# Nanobody mutations at a helical surface of an EthD family reductase

The surface covered by the nanobody is a largely helical patch on a bacterial EthD family reductase, mixing hydrophobic, polar and charged side chains and bordered by loops. All structures and effects described here are computed from structure predictions, and none is measured.

Target sequence: MMKVVFLVKRRGDLTVEEYRQYSTDVHAPMVTGLPGLRRYVVNYSLALDESQAPAYDGLVELWFESAEAFQSAMASDAGQAAVADQANFLDTGQTVMLVVDEVSLLG

Starting nanobody: QVQLQESGGGLVQAGGSLRLSCAASGSNFSILRMGWYRQAPGKQRELVAVIVKGATYYADSVKGRFTISRDNAKNTVYLQMDSLRPEDTAVYYCNAVVRSSRLRSYWGQGTQVTVSS

The predicted pose of the binder on its target:
Amino acid sequence: MMKVVFLVKRRGDLTVEEYRQYSTDVHAPMVTGLPGLRRYVVNYSLALDESQAPAYDGLVELWFESAEAFQSAMASDAGQAAVADQANFLDTGQTVMLVVDEVSLLG
Amino acid sequence: QVQLQESGGGLVQAGGSLRLSCAASGSNFSILRMGWYRQAPGKQRELVAVIVKGATYYADSVKGRFTISRDNAKNTVYLQMDSLRPEDTAVYYCNAVVRSSRLRSYWGQGTQVTVSS
């Protein structure tokens, strides 16, 4: 199992609500079609401190069968379409991708 | 500002065909992306097909049976649905991502497609 995490910033011309609506209703159904994708979770940032905006608008988690499955998904027509769609709602220059080794310490 | 009108749904027997249309209207906008989604009772909305700058993507469940196309002069997207199956039964929604003064996503009201065995 390979886990990929995106820390996302919305496009500067979108409100938080517009970003969330696009992400959930328009973009996410494209991502659920990726080959080899086993789990897909979108986390929307909350502000715990009213004086500070969150550093990122969301955190996206994807679990692929393997590193090979991830690379194949990114090369597929579905993956290329999903990547191209990011420019419609994300600031791609400020969005960060991490490949992570998930360690469960409780639960 | 932008209104989407679906048409072409209805009742059809398995193996039959339907053609859905979605016309975008309004002023001072450009369409960046158009697509079709569907939602069956008790299920989540799923992507069926999308067209972006001439490139197309299809859900695996409809590849080879459905064809999306666009008439830019009419701001209209079509979904040709061939070899229809009962599991294609759903409300079909048109979606458009447009740019005017701001980038916006719009949805149609939906059109029912019912495929009987």

Residues are numbered sequentially along each chain, without an antibody numbering scheme. Each round mutates the baseline, meaning the best design so far.

## CDR3 and CDR1

Round 1 mutates valine 97 to glycine in the binder's CDR3. Predicted binding trails that of the starting design, which remains the baseline. Glycine removes a branched hydrophobic side chain, but neither design docks reliably, so contacts cannot explain the difference.

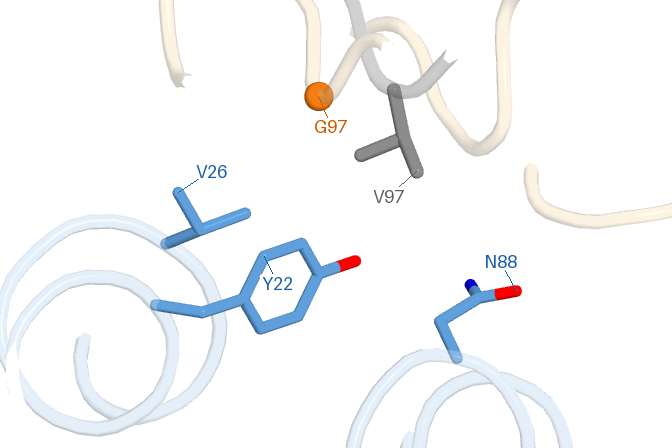
Valine 97 to glycine, with the old side chain gray, the new residue orange, and target Tyr22, Val26 and Asn88 blue. In every panel, a dashed line is a polar contact in that particular model; the text goes by what most predictions agree on, which may be fewer bonds.

In round 2, changing arginine 33 to glutamine in CDR1 greatly increases predicted affinity and sets a new baseline. The previously uncertain complex takes on a defined arrangement, with Gln33 hydrogen bonding to target Asp85 and Asn88. A neutral amide can both donate and accept hydrogen bonds, which probably suits this pair.

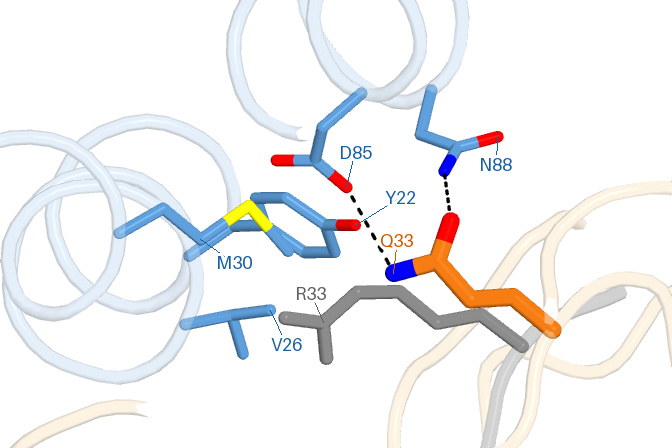
Arginine 33 to glutamine, with target Tyr22, Val26, Met30, Asp85 and Asn88.

Round 3 takes arginine 104 to lysine in CDR3. This binder is predicted to outbind the baseline and replaces it. Arg104 forms a salt bridge with target Glu18, whereas Lys104 only grazes that residue. The bridge is evidently dispensable in the model, though the contacts do not account for the gain.

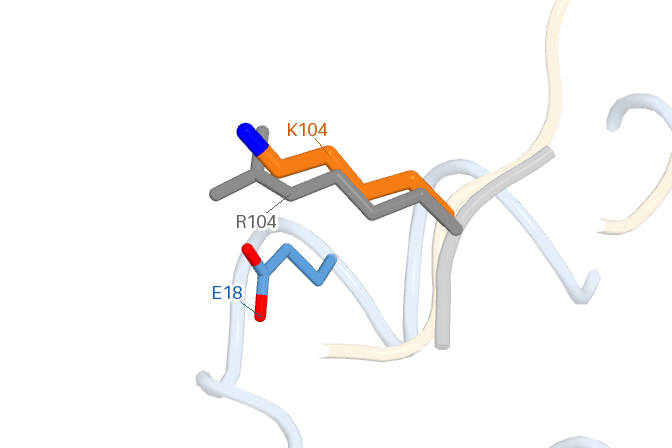
Arginine 104 to lysine, with target Glu18.

## CDR2 and the neighboring loops

Round 4 changes tyrosine 57 to leucine in CDR2, and the model shows a large loss of affinity. Tyr57 rests against target Asp77, Gln80 and Ala81, while leucine meets Met30, Ala78 and Ala81. Binder Leu47, Val50 and Val52 gain packing, but Tyr58 and Lys63 lose their hold on target Asp77. The binder appears to shift at the expense of that polar anchor, and Tyr57 stays.

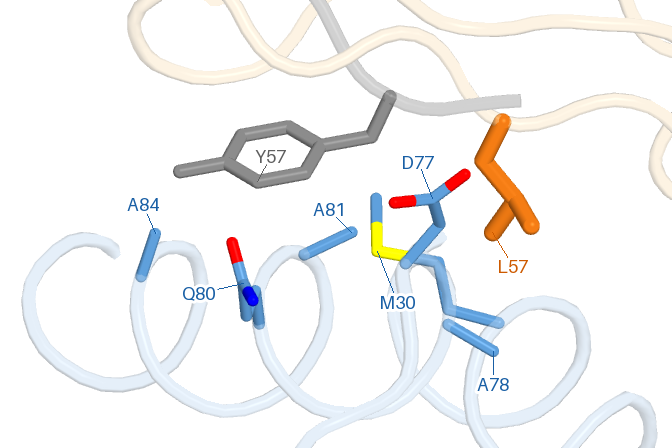
Tyrosine 57 to leucine, with target Met30, Asp77, Ala78, Gln80 and Ala81.

Round 5 mutates glutamine 33 to arginine, this time alongside Lys104. Predicted binding falls far behind the baseline. The hydrogen bonds to target Asp85 and Asn88 give way to an uncertain placement of the whole binder, suggesting that glutamine helps to position it. Gln33 is retained.

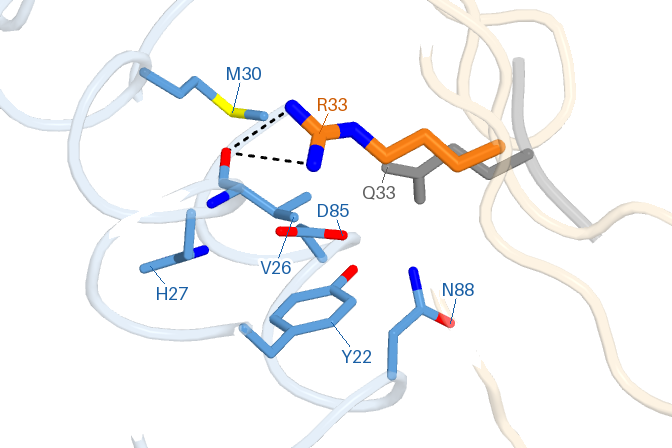
Glutamine 33 to arginine, with target Tyr22, Val26, His27, Asp85 and Asn88.

In round 6, changing serine 105 to glycine in CDR3 decreases predicted affinity. Serine lies against target Tyr22, whereas glycine merely brushes Val26. Binder Arg102 and Leu103 gain packing on target Glu18 and Leu14, respectively, but binder Tyr37 loses its hydrogen bond to the target's Val26 backbone. Added flexibility may let the loop settle less favorably, and serine is kept.

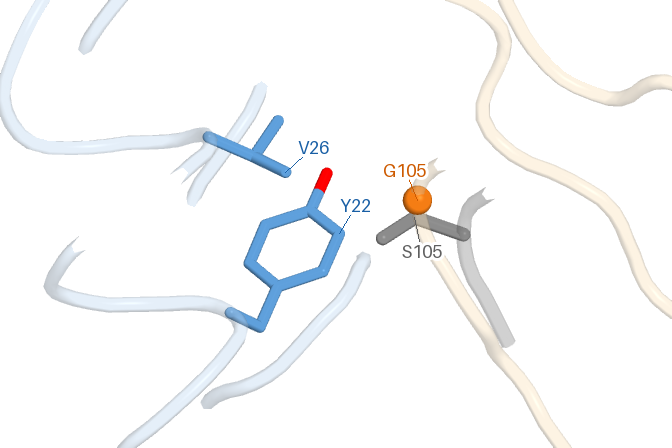
Serine 105 to glycine, with target Tyr22 and Val26.

Round 7 takes tyrosine 58 to glutamine in CDR2. This binder is predicted to underperform the baseline and is set aside. The backbone of Tyr58 hydrogen bonds to target Asp77, which Gln58 hardly reaches, and binder Lys63 also stops packing there. The side chain may matter indirectly, by influencing where the backbone lies.

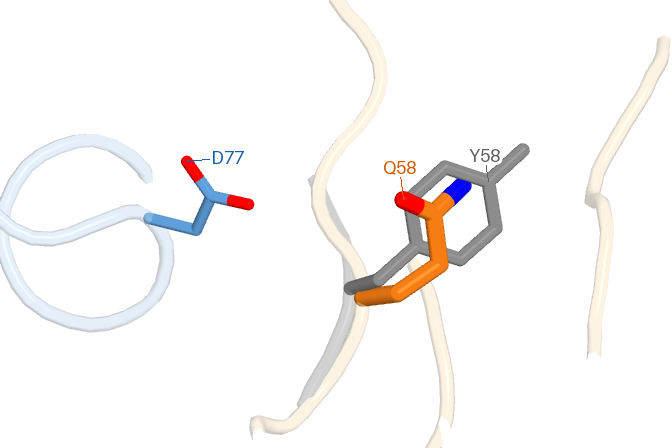
Tyrosine 58 to glutamine, with target Asp77.

Round 8 changes valine 52 to isoleucine in CDR2, giving a computed gain in affinity and a new baseline. Valine packs against target Ala84 alone, while isoleucine spans Ala81 and Ala84. These small side chains lie one helical turn apart and plausibly leave a shallow hydrophobic surface that the extra carbon can cover.

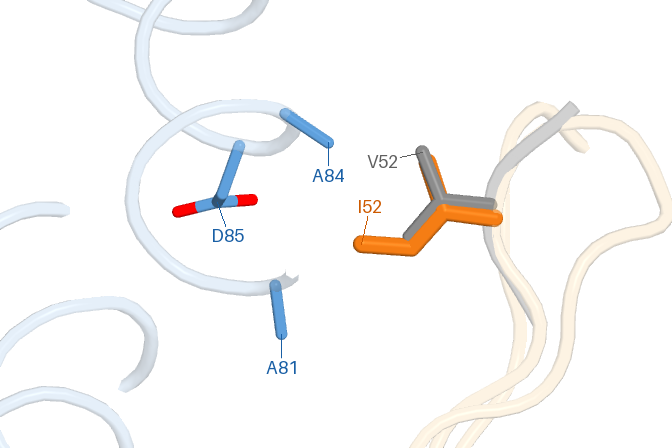
Valine 52 to isoleucine, with target Ala81, Ala84 and Asp85.

Round 9 mutates alanine 55 to lysine, also in CDR2. Predicted binding surpasses that of the baseline, and Lys55 is carried forward. Neither residue makes a persistent contact with the target. Long-range attraction to the acidic surface is conceivable, but the contacts offer no explanation.

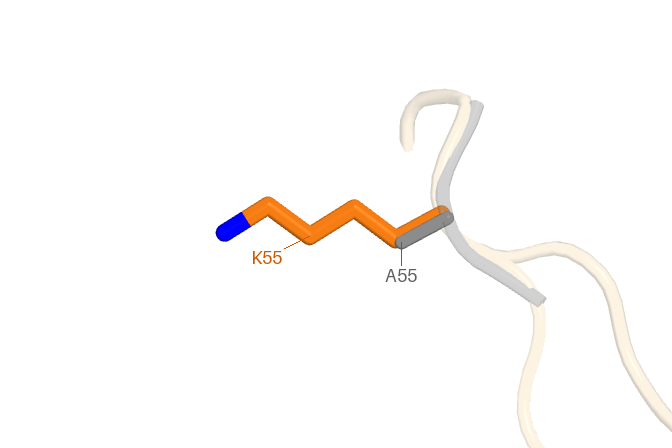
Alanine 55 to lysine, with no target residue near enough to be drawn.

## Residues facing the Asp77 to Asn88 stretch of the target

In round 10, changing glutamine 33 to arginine, now with Ile52 and Lys55 present, decreases predicted affinity. Here arginine packs against target Asp85 and forms a salt bridge with it, but lacks the bond to Asn88. Binder Tyr57 trades target Asp77 for Ala84, and binder Leu103 reaches target Leu14. Also lost are the binder's Arg45 salt bridge to target Asp25 and its Ile52 packing on target Ala81. The longer side chain seems to displace its neighbors, and Gln33 stays.

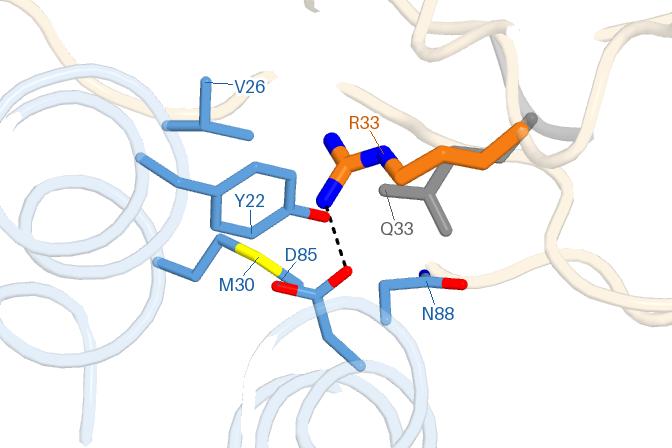
Glutamine 33 to arginine, with target Tyr22, Val26, Met30, Asp85 and Asn88.

Round 11 takes tyrosine 57 to alanine. This binder is predicted to underperform the baseline, so tyrosine remains. Alanine keeps the contact with target Asp77 but gives up Gln80 and Ala81. Binder Tyr58 loses its backbone bond to Asp77, and binder Arg45 releases target Asp25. Together with leucine, this suggests that the broad ring covers the helix in a way neither aliphatic residue can.

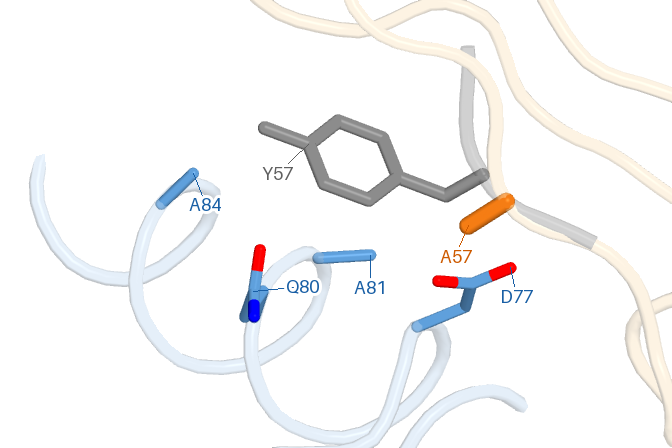
Tyrosine 57 to alanine, with target Asp77, Gln80, Ala81 and Ala84.

Round 12 changes valine 50 to tryptophan in CDR2, producing a large computed loss of affinity. Valine only skims target Ala81, and with tryptophan the binder has no reliable docked position. The indole is probably too bulky for the space, and the mutation is dropped.

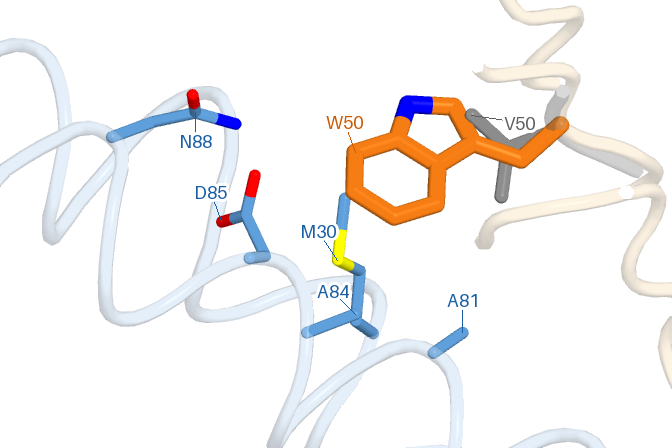
Valine 50 to tryptophan, with target Met30, Ala81, Ala84, Asp85 and Asn88.

Round 13 mutates valine 50 to isoleucine. Predicted binding resembles that of the baseline, which keeps valine. Isoleucine adds a faint contact with target Met30 to the one with Ala81, while binder Arg45 loses its hydrogen bond and salt bridge to target Asp25. One extra carbon appears to be tolerated without benefit.

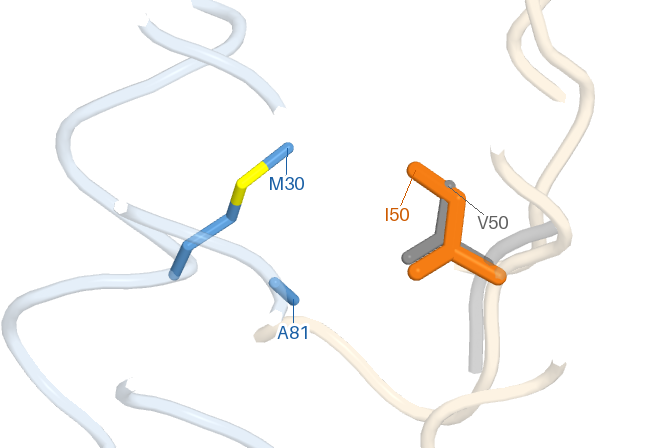
Valine 50 to isoleucine, with target Met30 and Ala81.

In round 14, changing tyrosine 58 to arginine leaves predicted affinity essentially unaltered, and the baseline stands. Arg58 preserves the backbone hydrogen bond to target Asp77, although binder Lys63 no longer packs there. Because the glutamine variant loses both contacts, the backbone bond seems the more important.

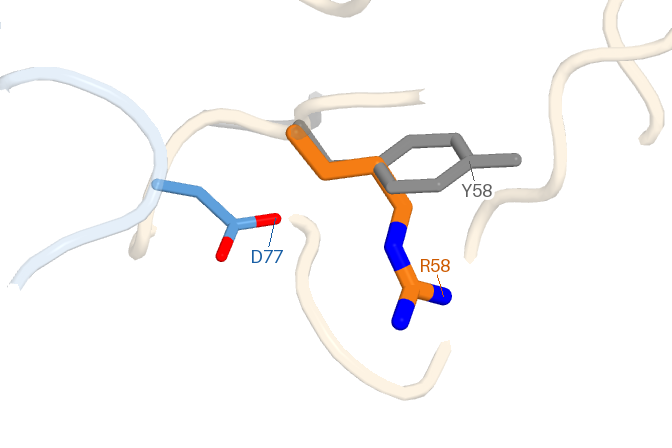
Tyrosine 58 to arginine, with target Asp77.

Round 15 takes glutamine 33 to histidine. This binder is predicted to fall far short of the baseline and is discarded. Histidine bonds to target Asn88 but not Asp85, and binder Arg45 loses both links to target Asp25. Like arginine, it satisfies only one of glutamine's two partners, which may explain the preference for the amide.

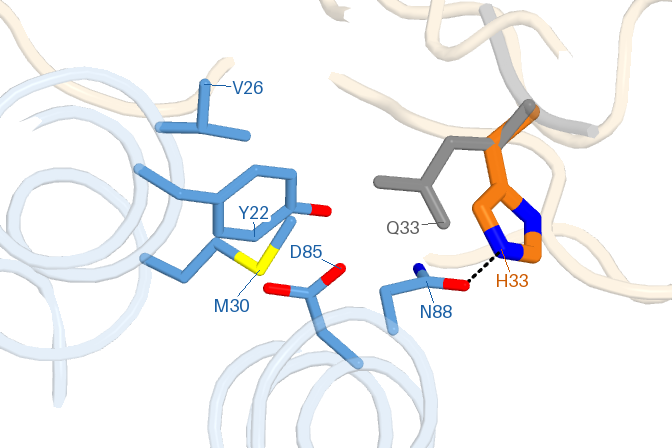
Glutamine 33 to histidine, with target Tyr22, Val26, Met30, Asp85 and Asn88.

## The base of CDR3

Round 16 changes asparagine 95 to glutamate, and the model shows a large loss of affinity, so asparagine stays. Asn95 just touches target Val26, whereas glutamate presses against it, and binder Arg45 loses its links to target Asp25. Those links also vanish harmlessly with Ile50, so a likelier cause is a negative charge placed against a hydrophobic residue next to an acidic one.

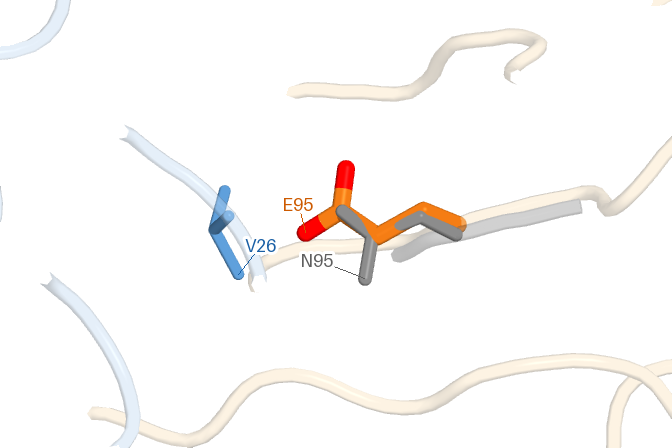
Asparagine 95 to glutamate, with target Val26.

## What the predictions favor on this surface

The best design carries arginine 33 to glutamine, valine 52 to isoleucine, alanine 55 to lysine and arginine 104 to lysine. Its modelled interface is confident, and its predicted binding far exceeds that of the start.

Final nanobody: QVQLQESGGGLVQAGGSLRLSCAASGSNFSILQMGWYRQAPGKQRELVAVIIKGKTYYADSVKGRFTISRDNAKNTVYLQMDSLRPEDTAVYYCNAVVRSSRLKSYWGQGTQVTVSS

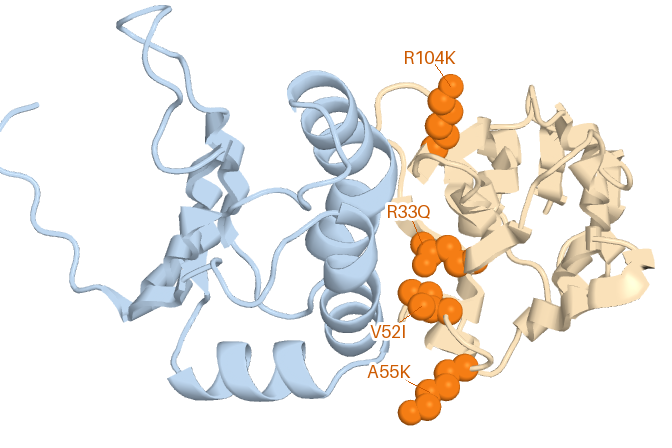
The final complex, with the target pale blue, the binder pale orange and the mutated side chains as orange spheres.

Along one target helix, the predictions favor a neutral amide at binder position 33 to bridge Asp85 and Asn88, isoleucine at 52 over Ala81 and Ala84, and tyrosine at 57 across Asp77, Gln80 and Ala81. Position 58 should keep its backbone bonded to target Asp77, as tyrosine and arginine do, with binder Lys63 supplying a salt bridge.

On the adjoining surface, binder Val97, Leu103 and Ser105 gather around target Tyr22. Framework Tyr37, Arg45, Leu47 and Trp107 cover target Asp25, Val26, Pro29 and Met30, while binder Arg99 and Arg102 pair with target Asp13 and Glu18. Apart from Val97 and Ser105, these residues are not tested by mutation. Lysine is favored at 55 and 104, for reasons the contacts leave open.

The predictions disfavor arginine or histidine at 33, tryptophan at 50, leucine or alanine at 57, glutamine at 58, glutamate at 95, and glycine at 97 or 105. Although the surface is acidic, a salt bridge alone does not make a design better in the model, and side chains that fit while preserving neighboring contacts tend to be favored.